Nanobody recognition of a helix-and-strand surface on a Spiroplasma ATPase

The target is ATPase P from Spiroplasma, or possibly one domain of it. Its sequence is: MTVVKIHVPELTCSSCAMAIEKKLTKIPEIKFQIGIVTRTVKITYDETVLNKETIFQQIKKAGYDFDEVETKQL

The binder is a nanobody, a single antibody domain that reaches its target through three loops, CDR1, CDR2 and CDR3. The starting sequence is: QVQLVESGGGLVQPGRSLRLSCAASGYDFSTSQMAWYRQAPGKQRELVASIAQFGVTLYADSVKGRFTISRDNGKNTVYLQMNSLKPEDTAVYYCNVYNSDYWGQGTQVTVSS

The predicted pose of the binder on its target:
């Protein structure tokens, strides 16, 4: 299991969070938490079955750029 | 000490409605994804509906248009409104923190004439 944390500069409101959430809920078997105050998305996934780039493409499809801040293997 | 306590199950006639509640405690409910599962006798437990942190929902095809999942973060509670109930909906309904081992004990829903 891997936790990746991204910073999303334009994540400023609940509708922004919901747009990202709509894309992420379509990916099976991930967990995510969205922090509007910190403008962060924290994603937990199994790196043996899913790669980080698949997750990142869904966030880009929601219309948001982001920077990877931290990646941590559990 | 995560606790999930389901309520609202019962015996009802086809076409009627029930509302299930799941009271949650012992974790940060407001940032969690929550789900309702059900298990009929002799069948595997199946996802009925889920609701994410900011309210995005998913539904099993068999319940779309009839069931509505909702949450109240002020009460740490997730609901399942079940309308137009069918005999096929007969099952034990479980509340779950999505993609976790945290489960409620379940509440029985029985739909029969």
């Amino acid at each position: 299991m891997t936790v990746v944390k991204i910073h999303v500069p334009e994540l400023t409101c609940s509708s922004c969070a919901m747009a990202i959430e709509k894309k992420l809920t379509k990916i099976p078997e991930i967990k995510f938490q969205i922090g509007i105050v910190t403008r962060t998305v924290k994603i937990t996934y199994d790196e043996t079955v899913l790669n980080k780039e698949t997750i990142f493409q869904q966030i880009k499809k929601a219309g948001y750029d982001f920077d990877e801040v931290e990646t941590k293997q559990l | 000490q995560v606790q999930l306590v389901e309520s609202g199950g019962g015996l009802v006639q086809p076409g009627r409605s029930l509302r299930l509640s799941c009271a949650a405690s012992g974790y940060d409910f407001s940032t969690s994804q929550m789900a309702w599962y059900r298990q009929a006798p002799g069948k595997q437990r199946e996802l009925v509906a889920s609701i994410a942190q900011f309210g995005v929902t998913l539904y099993a095809d068999s319940v779309k248009g009839r069931f509505t999942i909702s949450r109240d973060n002020g009460k740490n509670t997730v609901y399942l409104q079940m309308n137009s109930l069918k005999p096929e909906d007969t099952a034990v309904y479980y509340c779950n923190v999505y993609n976790s081992d945290y489960w409620g004990q379940g509440t029985q829903v029985t739909v029969s004439s």

No nanobody described here has been made or tested; the structures and the binding effects are all computed. Residues are numbered sequentially along each chain.

The site poses a mixed chemical problem. One target helix presents A17, M18, E21, K22 and T25, while a neighboring strand presents K31, F32, Q33 and I34. Oily patches therefore lie beside charged groups, and a binder must satisfy both. In the starting design, CDR2 does most of the work. Binder F54 rests against target A17, E21, I34 and I36, and V56 covers M18, E21, K22 and T25. The backbones of Q53, F54, G55 and V56 all hydrogen-bond to target E21, and the Q53 side chain hydrogen-bonds to the backbone of I34. In CDR1, Q33 lies against target F32; in CDR3, N99 meets K31. Each variant below is compared with the parent, meaning the best design so far.

1. The first variant combines F to V at position 54 in CDR2 with Y to T at position 98 in CDR3. It is expected to be a much weaker binder, so the parent stays. In the parent, F54 fills the space between target A17, E21, I34 and I36, whereas Y98 only grazes E29, I30 and K31. The model finds no reliable placement for the variant. Valine's smaller, non-aromatic side chain probably fills less of the oily patch, though the two mutations are not separated.

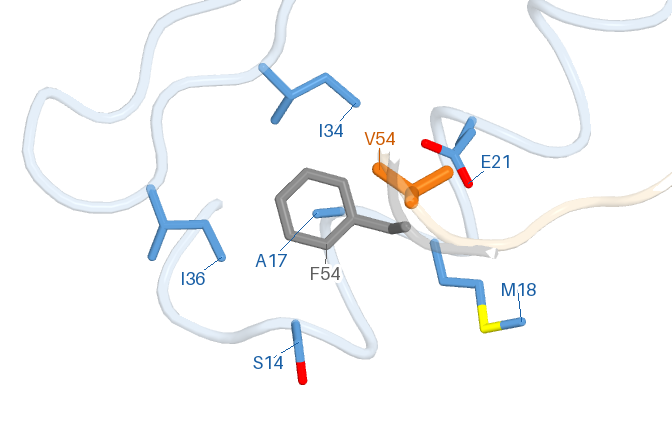
F to V at position 54 of the binder, laid onto the earlier pose, with the old side chain gray, the new one orange and target residues including A17, E21, I34 and I36 blue. In every panel, a dashed line is a polar contact in that particular model; the text counts only contacts that most of the models share.

2. Three neighboring CDR2 residues change next: F to M at position 54, G to P at 55 and V to G at 56. Predicted binding is far weaker, and the parent is kept. All three parent residues give backbone hydrogen bonds to target E21, and V56 also covers M18, K22 and T25. No dependable pose remains. Glycine has no side chain to cover that surface, and proline lacks a backbone N-H, so either could contribute to the loss alongside methionine.

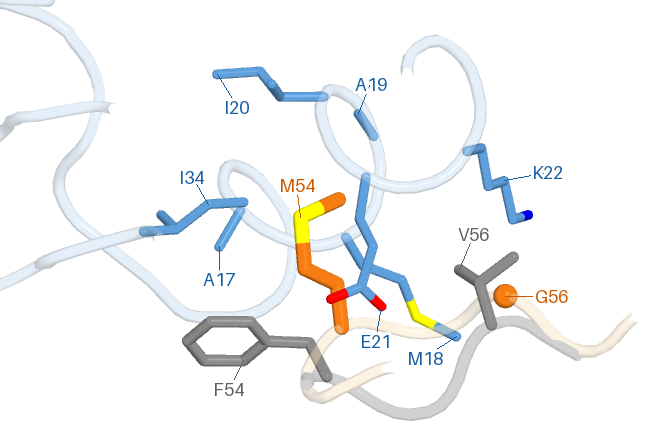
F to M at position 54 and V to G at position 56 of the binder, laid onto the earlier pose near target A17, M18, E21, K22 and I34.

3. Here A to E at position 52 is paired with F to E at position 54. The variant falls far behind in the prediction and is set aside. A52 is a small residue against target E21, and F54 bridges E21 and the oily residues beside it. The computed complex is no longer well defined. Two added negative charges near the negative E21 would be expected to repel it, a plausible reason for the loss.

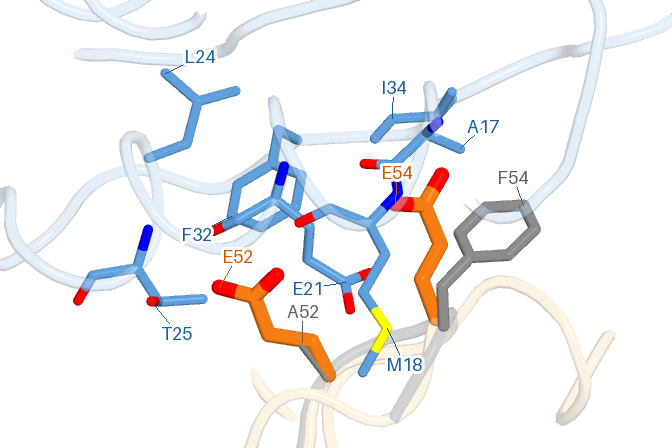
A to E at position 52 and F to E at position 54 of the binder, laid onto the earlier pose near target A17, E21 and I34.

4. This variant carries T to L at position 31 in CDR1, with G to R at 55 and L to I at 58 in CDR2. It is predicted to bind about as well as the parent, which is retained. L31 now rests on target Q33, which T31 only brushed, and I58 makes fuller contact with T25. R55 keeps the backbone hydrogen bond to E21 but shows no new side-chain contact. The small gains in contact bring no clear predicted benefit.

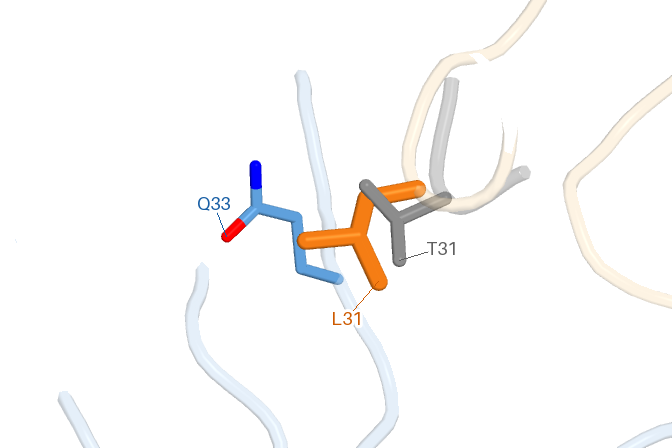
T to L at position 31 of the binder, beside target Q33.

5. T to Y at position 31 is now combined with F to H at position 54. The prediction puts this variant far behind, leaving the parent in place. T31 sits at the edge of target F32 and Q33, while F54 occupies the oily patch around A17, I34 and I36. Confidence in the docked arrangement is lost. Histidine is aromatic but smaller and more polar than phenylalanine, which probably suits that patch poorly; the part played by Y31 is unknown.

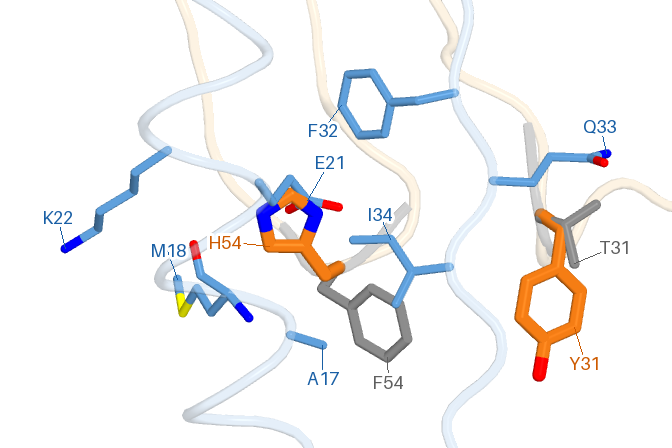
T to Y at position 31 and F to H at position 54 of the binder, laid onto the earlier pose near target A17, E21, F32, Q33 and I34.

6. With F to H at position 54 again present, the second mutation is A to K at position 52. A much weaker binder is expected, and the parent carries on. K52 places a positive charge where A52 lies against the negative target residue E21, a pairing that might look attractive. Even so, the model cannot position the variant with confidence. The polarity of H54 may again be a poor match for the oily patch, but the pair does not show which mutation matters more.

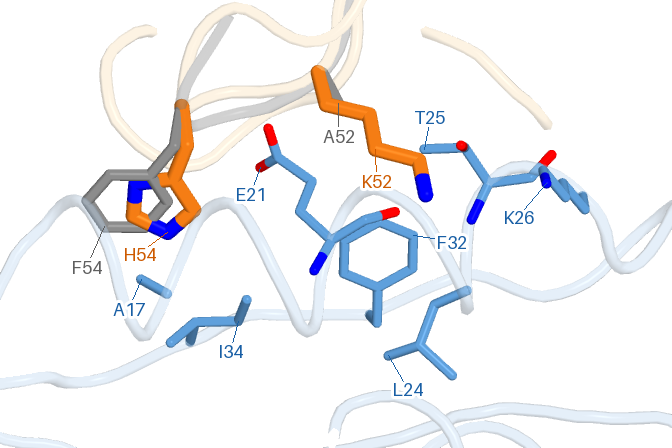
A to K at position 52 and F to H at position 54 of the binder, laid onto the earlier pose near target A17, E21 and I34.

7. Three CDR2 mutations are made together: F to Y at position 54, G to A at 55 and V to T at 56. Predicted binding is essentially unchanged, so the parent is not replaced. Y54 keeps the contacts of F54, adds M18, and gains a side-chain hydrogen bond to the backbone of target I34. T56 adds a side-chain hydrogen bond to E21 but gives up contact with M18. All three backbone bonds to E21 persist, and L58 now rests on T25. A plausible reading is that the new polar contacts are offset by costs elsewhere.

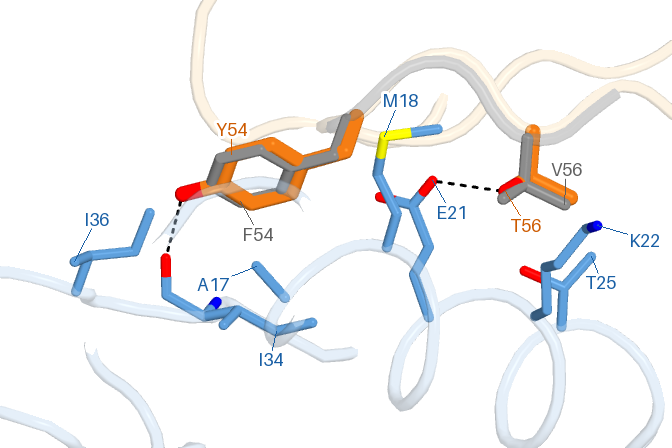
F to Y at position 54 and V to T at position 56 of the binder, near target A17, M18, E21, T25 and I34.

8. A to G at position 52, Q to E at 53 and V to G at 56 form the next variant. It comes out far behind in the prediction, and the parent remains. Q53 joins the target twice, by its backbone to E21 and by its side chain to the backbone of I34. V56 covers M18, E21, K22 and T25. No trustworthy interface is modelled after the changes. A negative E53 near E21 and the missing side chain at position 56 are both possible causes.

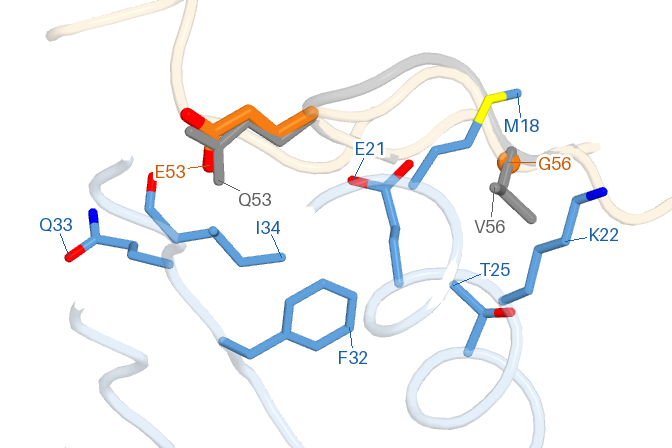
Q to E at position 53 and V to G at position 56 of the binder, laid onto the earlier pose near target M18, E21, K22, T25 and I34.

9. A single mutation, T to V at position 31, gives a variant predicted to be level with the parent, which is kept. T31 has only slight contact with target F32 and Q33; V31 settles more firmly against Q33. Exchanging a polar side chain for an oily one of similar size appears to be tolerated at this edge, without a clear gain.

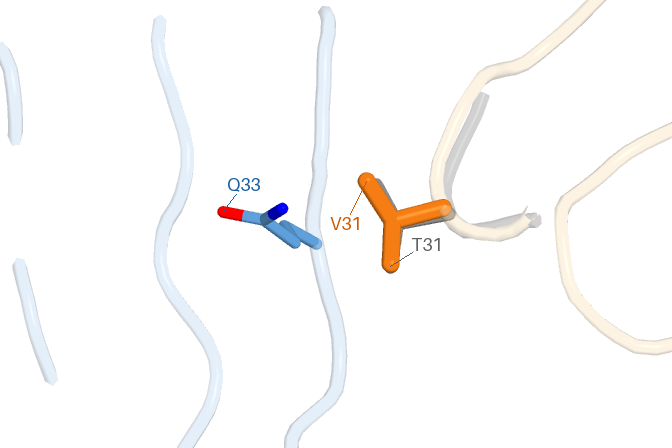
T to V at position 31 of the binder, beside target Q33.

10. Two arginines enter together: Q to R at position 33 in CDR1 and L to R at position 58 in CDR2. The variant is expected to be a far stronger binder and becomes the new parent. R33 moves its contact from target F32 to T25. R58 replaces a leucine that hardly met T25; it hydrogen-bonds to T25 and to the backbone of K22, and lies against T25 and K26. Arginine's length and hydrogen-bonding capacity probably help here, although the two mutations are not tested apart.

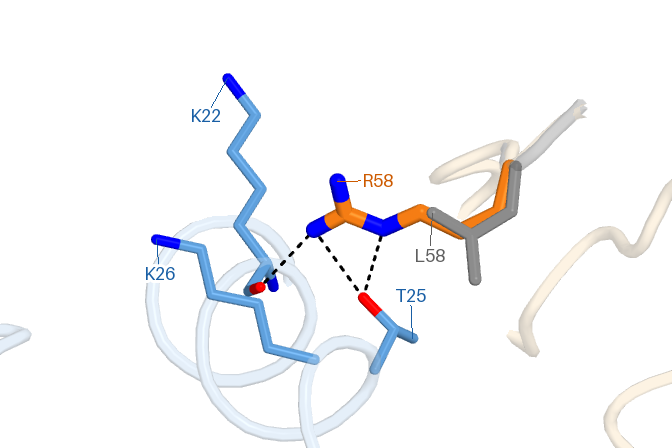
L to R at position 58 of the binder, near target K22, T25 and K26.

11. On this new parent, F to I at position 54 is tried alone. Predicted binding is far weaker, so the mutation is not carried forward. F54 lies against A17, E21, I34 and I36 of the target, and the variant has no reliably modelled replacement for those contacts. Isoleucine is oily but lacks an aromatic ring, which suggests that oiliness alone is not enough at this position.

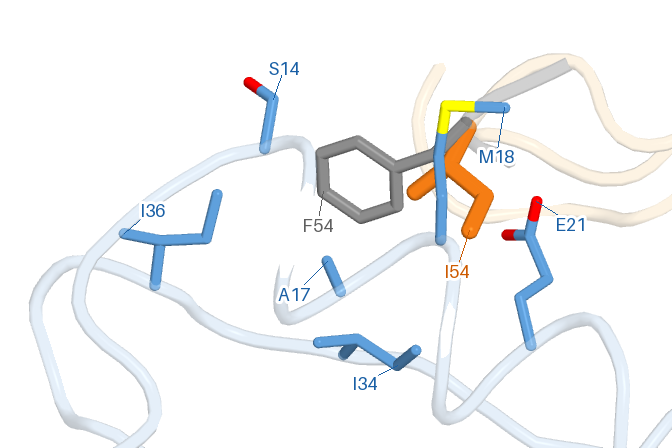
F to I at position 54 of the binder, laid onto the earlier pose near target S14, A17, E21, I34 and I36.

12. T to L at position 31 returns, this time by itself. The variant comes out ahead in the prediction and is adopted as the parent. The listed contacts do not explain the gain: T31 only skims target F32 and Q33, and L31 only skims Q33. An oilier side chain may suit this edge slightly better, but that remains a tentative inference.

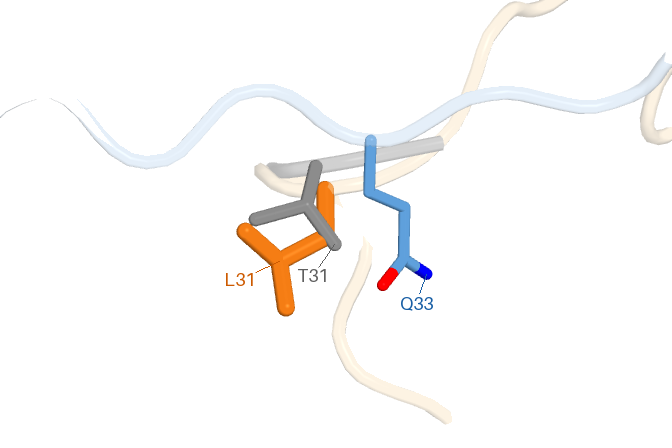
T to L at position 31 of the binder, beside target Q33.

13. Q to G at position 53 removes an entire side chain from CDR2. A much weaker binder is expected, and the parent is unchanged. Q53 lies against target Q33 and hydrogen-bonds through its side chain to the backbone of I34, while its own backbone bonds to E21. With glycine, the model yields no secure pose. Glycine cannot make the side-chain bond, and its flexibility may also loosen the loop.

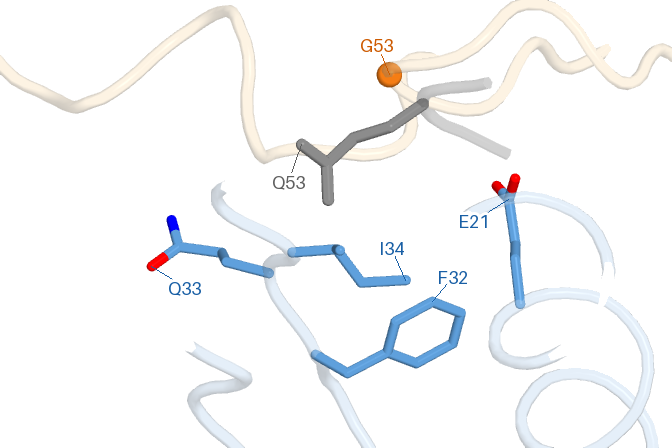
Q to G at position 53 of the binder, near target E21, F32, Q33 and I34.

14. F to Y at position 54 is now tested alone. Predicted binding is weaker, though not drastically, and the parent holds its place. Y54 retains A17, E21, I34 and I36 and the backbone bond to E21. It gains a side-chain hydrogen bond to the backbone of target I34 but loses contact with S14. The added bond evidently does not pay for itself in the prediction; one possibility is the cost of placing a polar hydroxyl group in a largely oily setting.

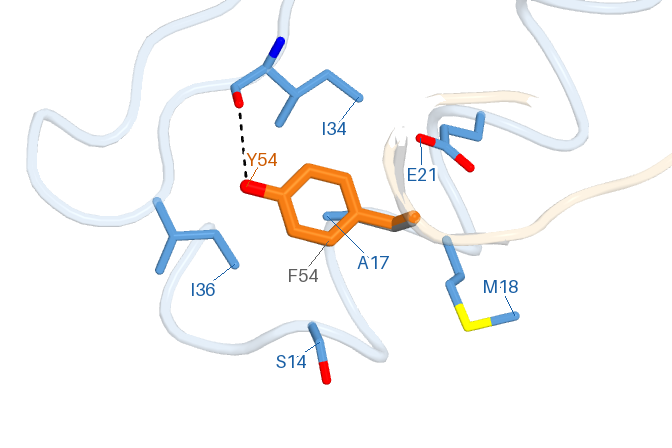
F to Y at position 54 of the binder, near target S14, A17, E21, I34 and I36.

15. In CDR3, N to D at position 99 is the only mutation. The variant is predicted to bind far more weakly and is dropped. N99 uses its side chain to hydrogen-bond to the backbones of target P28 and I30, and its backbone to bond to K31. D99 loses all of these and lies against E29 instead. The neighboring Y98 also loses its hydrogen bond and packing at P28. Negative charge beside E29 is a likely source of trouble.

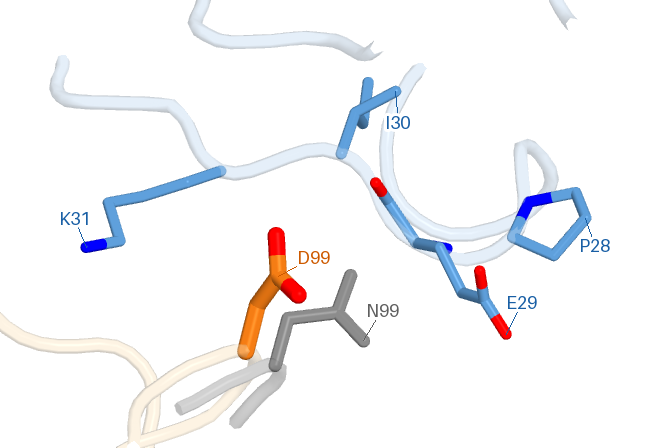
N to D at position 99 of the binder, near target P28, E29, I30 and K31.

16. Larger side chains come into CDR2 with A to H at position 52, F to R at 54 and V to W at 56. The prediction is far worse, and the parent continues. A52 is a compact neighbor of target E21, F54 fills the oily patch, and V56 covers M18, E21 and K22. The variant has no convincing modelled interface. Arginine's charge is probably a poor substitute for F54 among oily residues, but the added bulk at 52 and 56 could matter too.

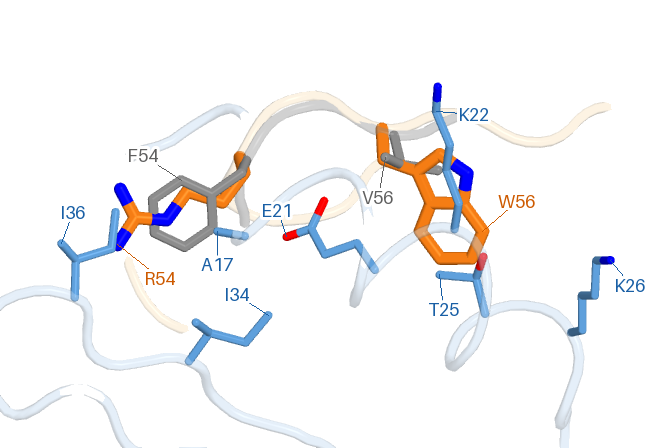
F to R at position 54 and V to W at position 56 of the binder, laid onto the earlier pose near target A17, E21, K22, T25 and I34.

17. Three aromatic residues arrive together: G to Y at position 55, V to Y at 56 and N to F at 99. This variant is expected to be a stronger binder than the parent and replaces it. Y55 only touches the edge of M18 and E21, and Y56 keeps the contacts of V56. F99 gives up the hydrogen bonds of N99 but spreads over target M1, E29, I30 and K31. R58 also rests on T25 and K26. The broader aromatic surface at position 99 may help, though the three mutations share the credit.

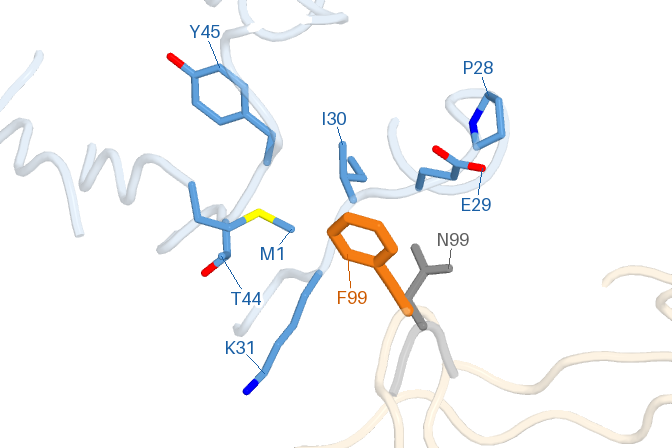
N to F at position 99 of the binder, near target M1, E29, I30 and K31.

The best design overall is this last variant, predicted to bind far more strongly than the starting design. It carries L31, R33, Y55, Y56, R58 and F99, and its modelled interface is confident. Its sequence is: QVQLVESGGGLVQPGRSLRLSCAASGYDFSLSRMAWYRQAPGKQRELVASIAQFYYTRYADSVKGRFTISRDNGKNTVYLQMNSLKPEDTAVYYCNVYFSDYWGQGTQVTVSS

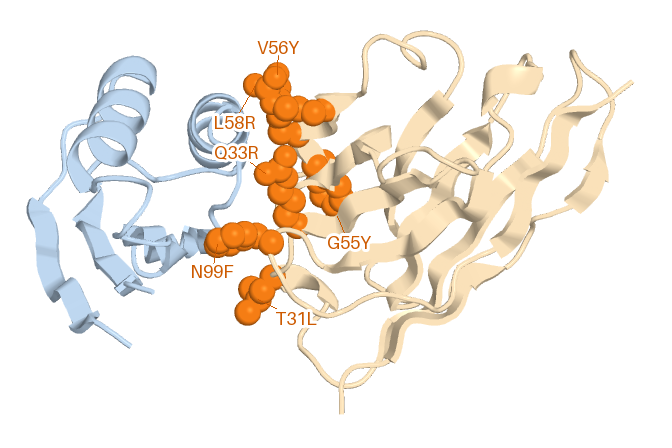
The whole final complex, with the target pale blue, the binder pale orange and the side chains that differ from the start shown as orange spheres.

What this target wants from a binder

The predictions favor phenylalanine at binder position 54, set against target A17, E21, I34 and I36. Isoleucine alone is far worse and tyrosine alone is worse, while tyrosine within a triple mutation is about neutral. Valine, methionine, histidine, glutamate and arginine appear only in combinations that fail, so their individual effects remain uncertain.

Position 53 favors glutamine, whose side chain reaches the backbone of I34; glycine alone is strongly disfavored. Small alanine at 52 is the safe choice, since every replacement fails, though always in company. Position 56 accepts valine, threonine or tyrosine in successful or neutral combinations, while glycine and tryptophan occur only in failures. Position 55 tolerates several side chains, with proline the doubtful case.

Around target K22, T25 and K26, the predictions favor arginine at 58 together with arginine at 33, without showing how much each contributes. Position 31 is a forgiving edge where leucine can help modestly. At 99, a broad aromatic side chain is favored as part of a triple mutation, and aspartate is best avoided. More generally, added negative charge near target E21 or E29 looks risky, and a new hydrogen bond does not guarantee stronger predicted binding.